Designing a minibinder for a TNase-like protein

The starting design is a 77-residue minibinder that lays two helices and a loop against its target, a TNase-like domain-containing protein from Alphaproteobacteria. All structures and binding effects described here are computed, not measured in a laboratory.

Target sequence: MAACSAERDIGPEPVTEIVWFDGDSGAINGVDFRLADVDAPETGPLKSRGGAQCENERARGFAAKKFMMDATSSASIRITQSIGADRYDREIIRIEVNGEDLAQLGVSAGHLAPWPHRGSKALKAKPDWCK

Starting design: QSESEQRELFENFLEDFEQLMEQEARRGSSRSAAEVERELERIFQYYQRKYPAFSSSFYREMRRIFKRMLKRRLRRQ

Folding the sequences together gives this model.
């Protein structure tokens, strides 16, 4: 029998298209998403609102994005959890790549950091990528 | 937005464009030009939503530059 699928909030269709915007967010089949319970360094311009706070963070942000693109480019991708949308209308999700949780792969590789939440509330301070 | 901020955001677009081209090269077979251009457009929409302080004319110029570069790259293939 077909594999028992996890509940999916962004549609019943298989993942056919994934675009990464940074190391923790992108779009799947045209639907904006964010990886649950992790943070990636920002890639945006220094001094812009929402941008990187230092050059090191900016460089690390580009590396994290490339890691995600590489990890998902030739992989079996499965959405394993959908927690709902955030205030930016991104679906908060977990993804498996070849049977391994992508957020955890990113943390283990040093490209993401844990940033656990309960609903919309962070359980600890946002990681500091400039240390 | 300052020239420094504009230059840095241009660098973001360059990095994304080169990563997109690297991904296409690894794919082994080409997607249609329309499909690749649609992915590029999603990237522009993301930046415009996230960094709205940059002018619409700045984003229009970025689209013009990178869509032209895309056409050149796809023609070489």
């Amino acid at each position: 029998m077909a594999a028992c699928s996890a509940e999916r909030d962004i549609g019943p269709e298989p993942v056919t298209e994934i675009v990464w915007f940074d190391g923790d967010s992108g779009a799947i089949n045209g639907v904006d998403f964010r990886l649950a319970d992790v943070d990636a360094p920002e890639t945006g311009p220094l001094k812009s609102r929402g941008g990187a706070q230092c050059e090191n963070e900016r460089a690390r942000g580009f590396a994290a994005k490339k890691f995600m693109m590489d990890a998902t480019s030739s992989a079996s991708i499965r959405i394993t959890q959908s927690i709902g949308a955030d205030r930016y209308d991104r679906e908060i999700i977990r993804i498996e790549v070849n049977g391994e949780d992508l957020a955890q792969l990113g943390v283990s590789a040093g490209h993401l950091a844990p940033w656990p939440h309960r609903g919309s509330k962070a359980l600890k301070a946002k990681p500091d990528w400039c240390k | 937005q300052s020239e420094s901020e504009q230059r840095e955001l241009f660098e973001n677009f360059l990095e994304d464009f080169e990563q997109l081209m690297e991904q296409e090269a690894r794919r082994g077979s080409s997607r249609s030009a329309a499909e690749v251009e649609r992915e590029l457009e999603r990237i522009f929409q993301y930046y415009q939503r996230k960094y709205p302080a940059f002018s619409s004319s700045f984003y229009r110029e970025m689209r013009r530059i990178f869509k032209r570069m895309l056409k050149r790259r796809l023609r070489r293939q």

The binder's first helix runs from the target loop around Pro45 along the target helix bearing Arg58, Phe62, Lys65 and Met69. Its second helix crosses target strand residues Val19 and Phe21, and the loop that follows returns to Pro45. Each variant is made from, and compared with, the best design so far, called the reference.

1. Binder Tyr51 rests against target Gly44, Pro45 and Ser48 and hydrogen-bonds to the Gly44 backbone. Is Y51W predicted to bind better than, worse than or the same as the reference? Result: Worse. Tryptophan still touches Gly44 and Pro45 but loses Ser48 and the hydrogen bond, suggesting that its larger ring fits this loop less well.

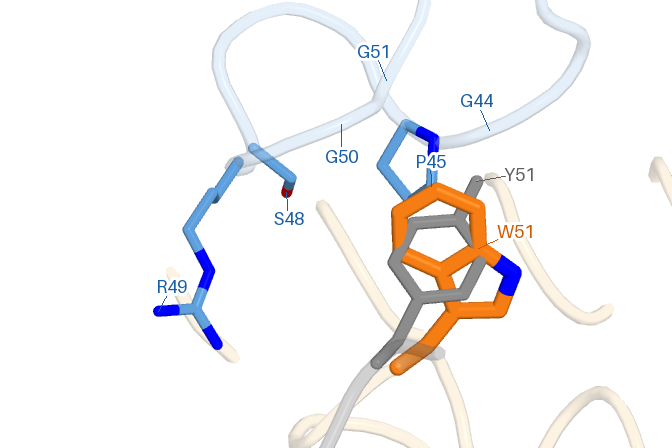
Y51W beside target Gly44, Pro45 and Ser48, with the old side chain gray, the new one orange and target residues blue. Only one of the repeated predictions is pictured each time, with dashes for its possible hydrogen bonds; only those that persist from model to model count as bonds in the text.

2. In the first helix, binder Asn12 touches target Phe62 and hydrogen-bonds to Arg58 and the Thr43 backbone. Is N12A predicted to be a poorer binder? Result: Yes, a poorer one. Alanine keeps only the Phe62 contact, and the missing hydrogen bonds are the likely cost.

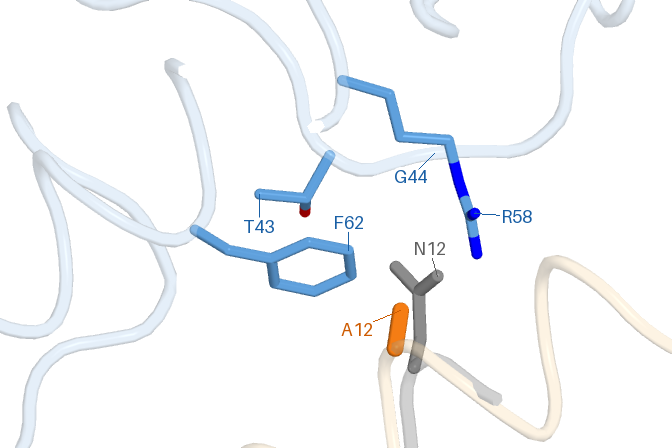
N12A with target Thr43, Arg58 and Phe62.

3. Binder Glu8 lies against target Pro45 and Leu46, near the similarly charged Glu55. It hydrogen-bonds to the Leu46 backbone and, through its own backbone, to Arg58. What does E8W do to predicted affinity? Result: It lowers it. Tryptophan contacts Pro45 and Arg58, but the Leu46 bond disappears, as does binder Glu5's bond to target Ser48. Bulk seems a poor substitute for these polar links.

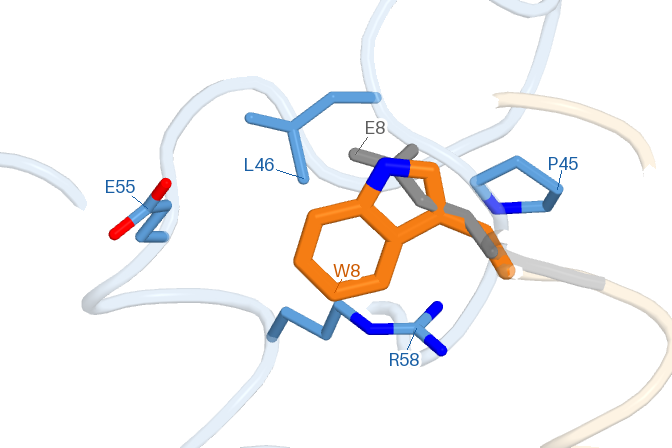
E8W with target Pro45, Leu46, Glu55 and Arg58.

4. Y51N replaces the binder ring lying on target Gly44, Pro45 and Ser48 with a short amide. How does it fare in the prediction? Result: Far worse. No reliable bound arrangement emerges, perhaps because the ring helps seat the binder.

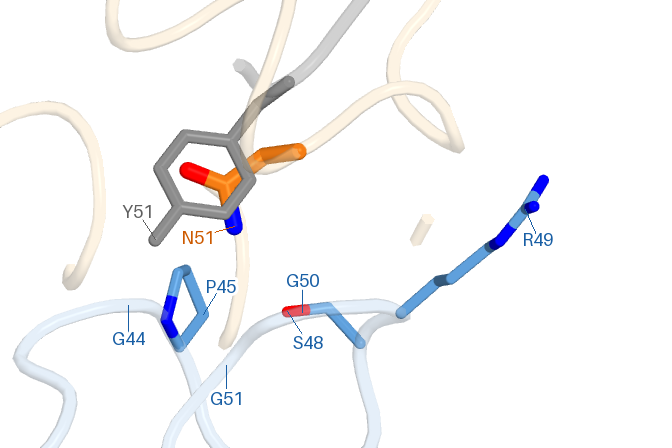
Y51N with target Gly44, Pro45 and Ser48.

5. E8N shortens and neutralizes the binder side chain that bonds to the target's Leu46 backbone. Is predicted binding better, worse or the same? Result: About the same, so the starting design remains the reference. Asparagine preserves the Leu46 and Arg58 bonds, suggesting that hydrogen bonding matters more here than charge.

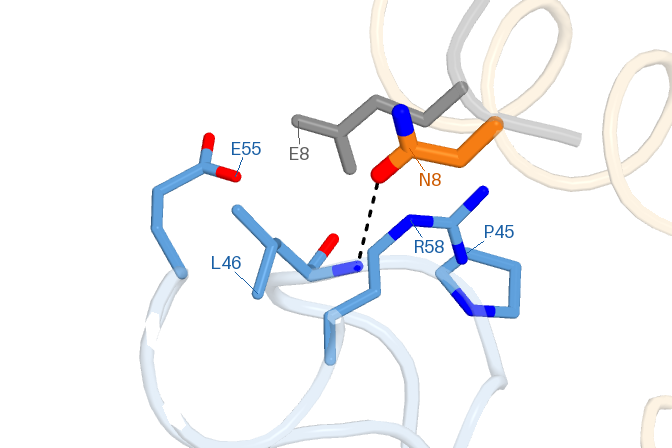
E8N with target Pro45, Leu46, Glu55 and Arg58.

6. Binder Glu35, in the second helix, has no lasting contact with the target. Is E35R expected to be a poorer binder? Result: No, a better one, and it becomes the reference. Arginine reaches target Glu17, while binder Glu5 and Glu8 gain contacts elsewhere. A positive charge probably suits this acidic neighbor better, although no salt bridge appears.

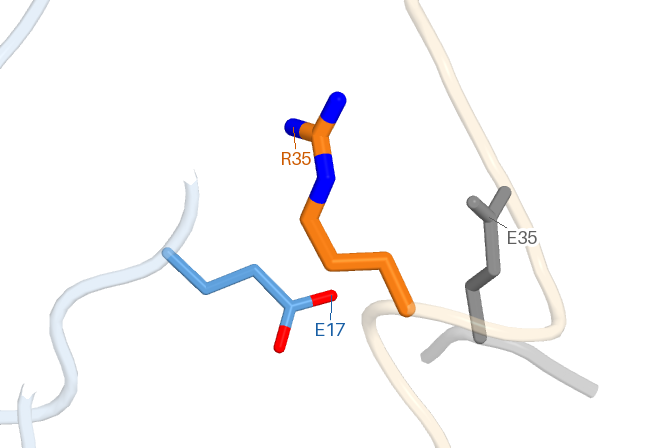
E35R with target Glu17.

7. Binder Tyr46 touches target Phe21 and hydrogen-bonds to Asp22, while binder Tyr51 covers the target's Pro45 loop. What does Y46H/Y51L do to modelled affinity? Result: It lowers it sharply. The binder cannot be placed with confidence. Losing the Tyr51 ring may be enough to explain this, but the two mutations cannot be separated.

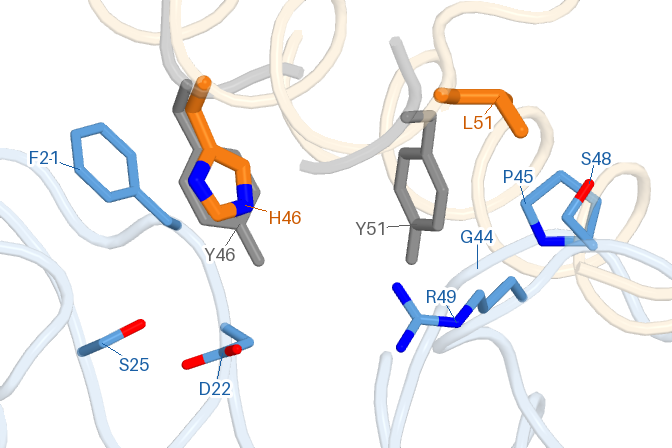
Y46H/Y51L laid onto the earlier design's pose, with target Phe21, Asp22, Gly44 and Pro45.

8. Binder Leu9 leans on target Pro45. How is L9I predicted to fare? Result: About equally, and it is not kept. Isoleucine only grazes Pro45, so close packing from this position appears dispensable.

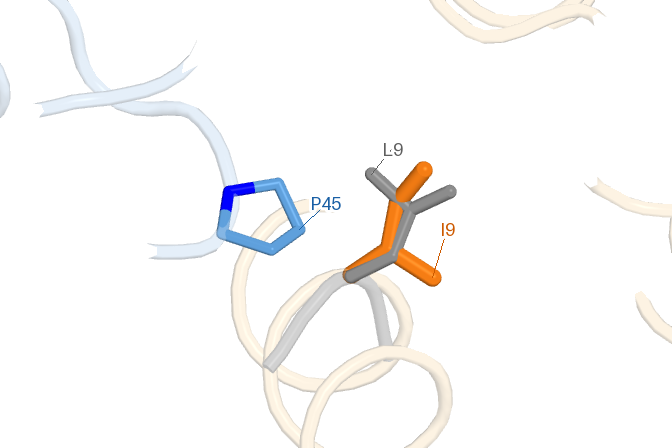
L9I with target Pro45.

9. Binder Leu20, in the first helix, just brushes target Met69. Is L20I better, worse or the same for computed binding? Result: About the same, and the reference stays. Isoleucine makes similarly faint contact, which fits a mild exchange between hydrophobic side chains.

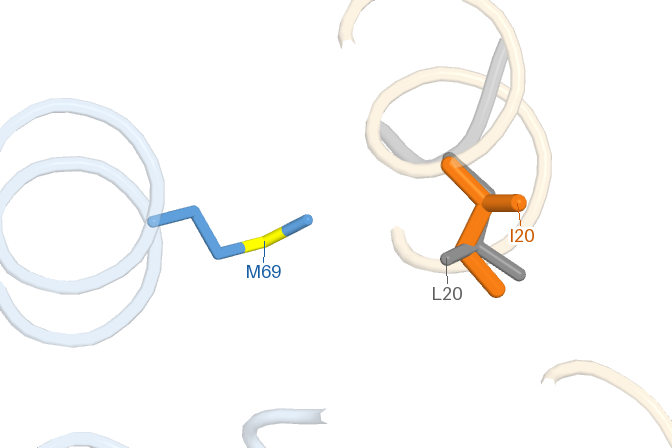
L20I with target Met69.

10. L20P puts proline at that same binder position near target Met69. Is this variant predicted to bind more poorly? Result: Yes, far more poorly. Proline makes no stable target contact, binder Gln19 gains contacts with target Val19 and Trp20, and binder Glu22 loses its salt bridge to target Lys66. Proline lacks a backbone amide hydrogen and probably distorts the helix.

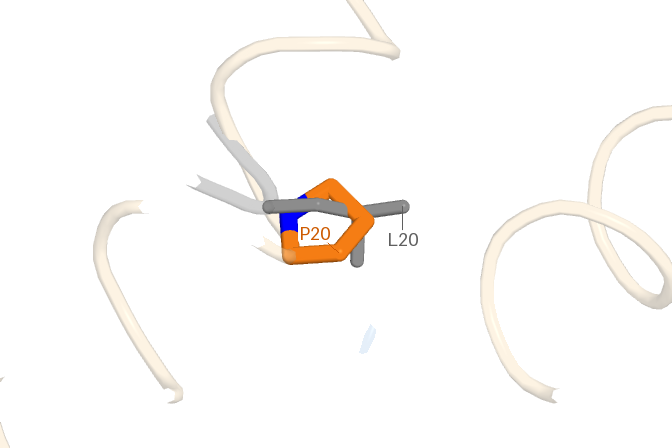
L20P, with the old binder laid onto the new pose and no target residue near enough to draw.

11. Binder Glu5 touches target Pro45 and Lys47 and hydrogen-bonds to Ser48, while binder Asn12 bonds to target Thr43 and Arg58 and touches Phe62. What does E5Q/N12T do to predicted affinity? Result: It lowers it greatly. Gln5 keeps a bond to Ser48 and adds others to the Leu46 and Lys47 backbones. Thr12 holds Arg58 and the Thr43 backbone but loses Phe62 and the Thr43 side chain. These modest shifts do not readily explain so large a drop, and neither mutation can be blamed alone.

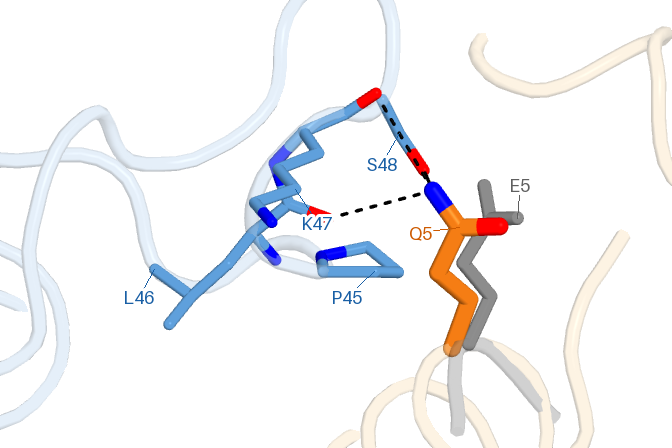
E5Q with target Pro45, Leu46, Lys47 and Ser48.

12. In the reference carrying E35R, binder Tyr51 still sits against target Gly44, Pro45 and Ser48. How is Y51N expected to fare in this background? Result: Far worse. Asparagine hydrogen-bonds to the target's Arg49 backbone, which apparently cannot make up for the ring's lost packing.

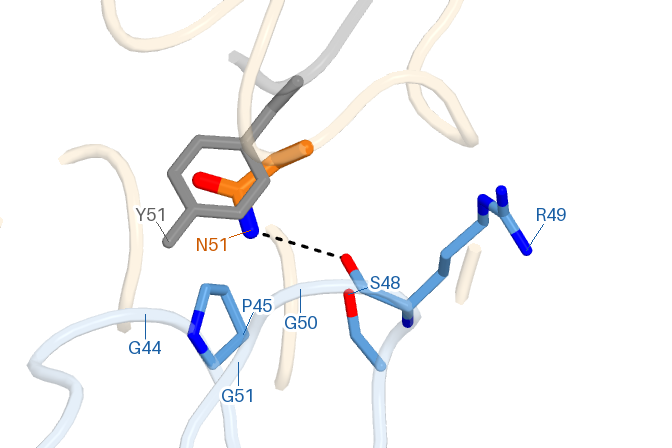
Y51N with target Gly44, Pro45, Ser48 and Arg49.

13. Y51M exchanges the binder ring on the target's Pro45 loop for a flexible hydrophobic chain. Is modelled binding better, worse or the same? Result: Much worse. The prediction settles on no trustworthy placement, suggesting that hydrophobic character alone is insufficient here.

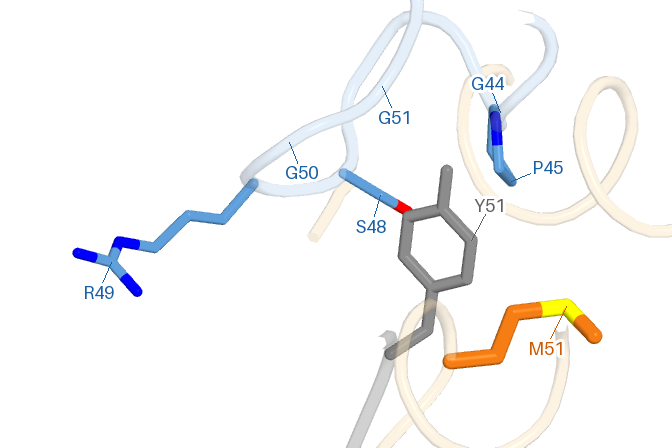
Y51M laid onto the earlier design's pose, with target Gly44, Pro45 and Ser48.

14. Binder Glu8 and Tyr51 both touch target Pro45, and Glu8 also bonds to target Leu46 and Arg58. Is E8Q/Y51V predicted to be a poorer binder? Result: Yes, a much poorer one, with no dependable bound structure. Earlier variants point to the loss of tyrosine, though neither mutation is tested alone.

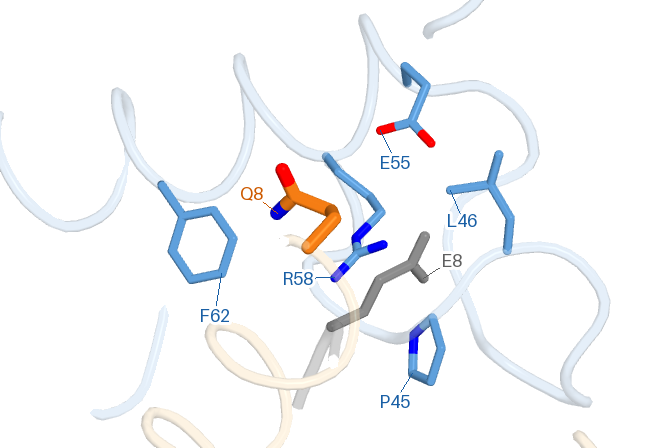
E8Q with target Pro45, Leu46, Glu55 and Arg58.

15. Binder Glu15, in the first helix, touches target Phe62, and binder Ile43, in the second, touches target Val19 and Phe21. What does E15S/I43V do to computed affinity? Result: It raises it, and this variant becomes the reference. Ser15 hydrogen-bonds to target Lys65, and Val43 retains Phe21. Binder Gln19 and Leu20 now reach target Val19, and Gln19 bonds to the target's Trp20 backbone, although salt bridges to target Lys66 and Asp70 are lost. The smaller side chains may let the first helix settle toward the strand, but the credit belongs to the pair.

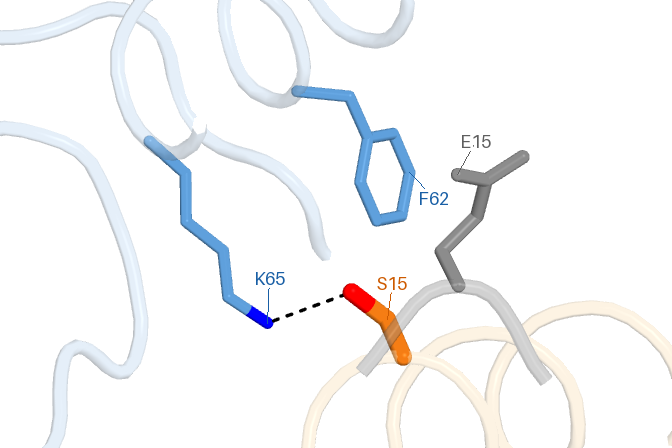
E15S with target Phe62 and Lys65.

16. Binder Ser4, early in the first helix, makes no consistent target contact. How does S4Q fare in the prediction? Result: About equally, so it is not adopted. Glutamine also stays clear of the target, which probably explains the tie, even though binder Arg42 gains a salt bridge to target Asp32.

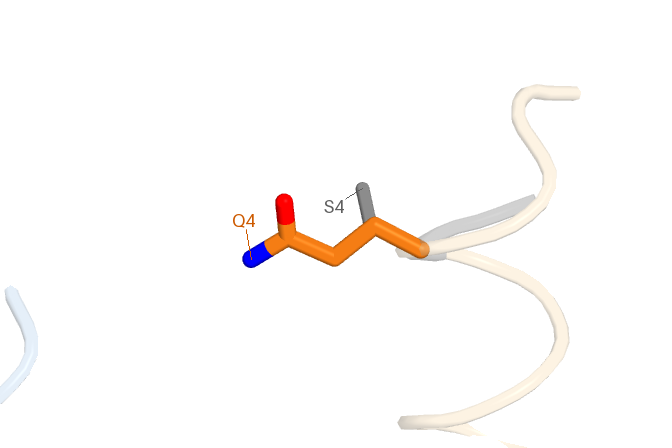
S4Q, with no target residue near enough to draw.

The best design overall carries E15S/E35R/I43V. It is predicted to bind far better than the start, and its interface is modelled with confidence.

Final design: QSESEQRELFENFLSDFEQLMEQEARRGSSRSAARVERELERVFQYYQRKYPAFSSSFYREMRRIFKRMLKRRLRRQ

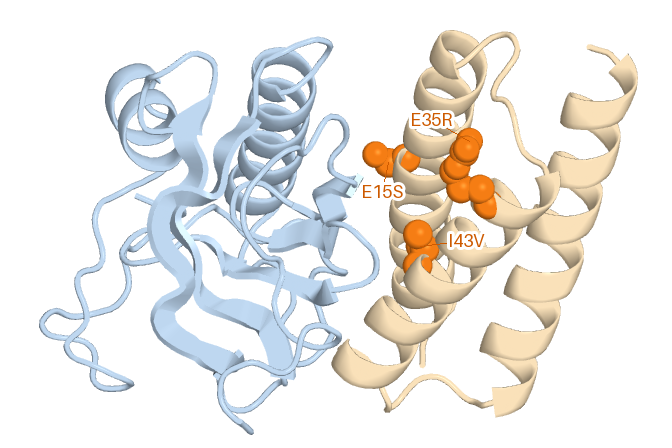
The final complex, with the target pale blue, the binder pale orange and the side chains changed by E15S/E35R/I43V as orange spheres.

What does this target want from a binder? At the target's Pro45 loop and nearby Arg58, the predictions favor tyrosine at binder position 51, asparagine at 12 and a hydrogen-bonding side chain, glutamate or asparagine, at 8. They also favor arginine at binder position 35, near target Glu17, although that contact does not persist in the final design. Binder Ser15 and Val43 are favored together, facing target Lys65 and Phe21 respectively. Salt bridges from binder Glu11, Asp16, Arg49 and Lys50 also span the interface, but no variant tests their importance.

Binder positions 4, 9 and 20 tolerate the mild mutations tried. The predictions argue against tryptophan at 8, alanine at 12, proline at 20 and, most consistently, replacing Tyr51.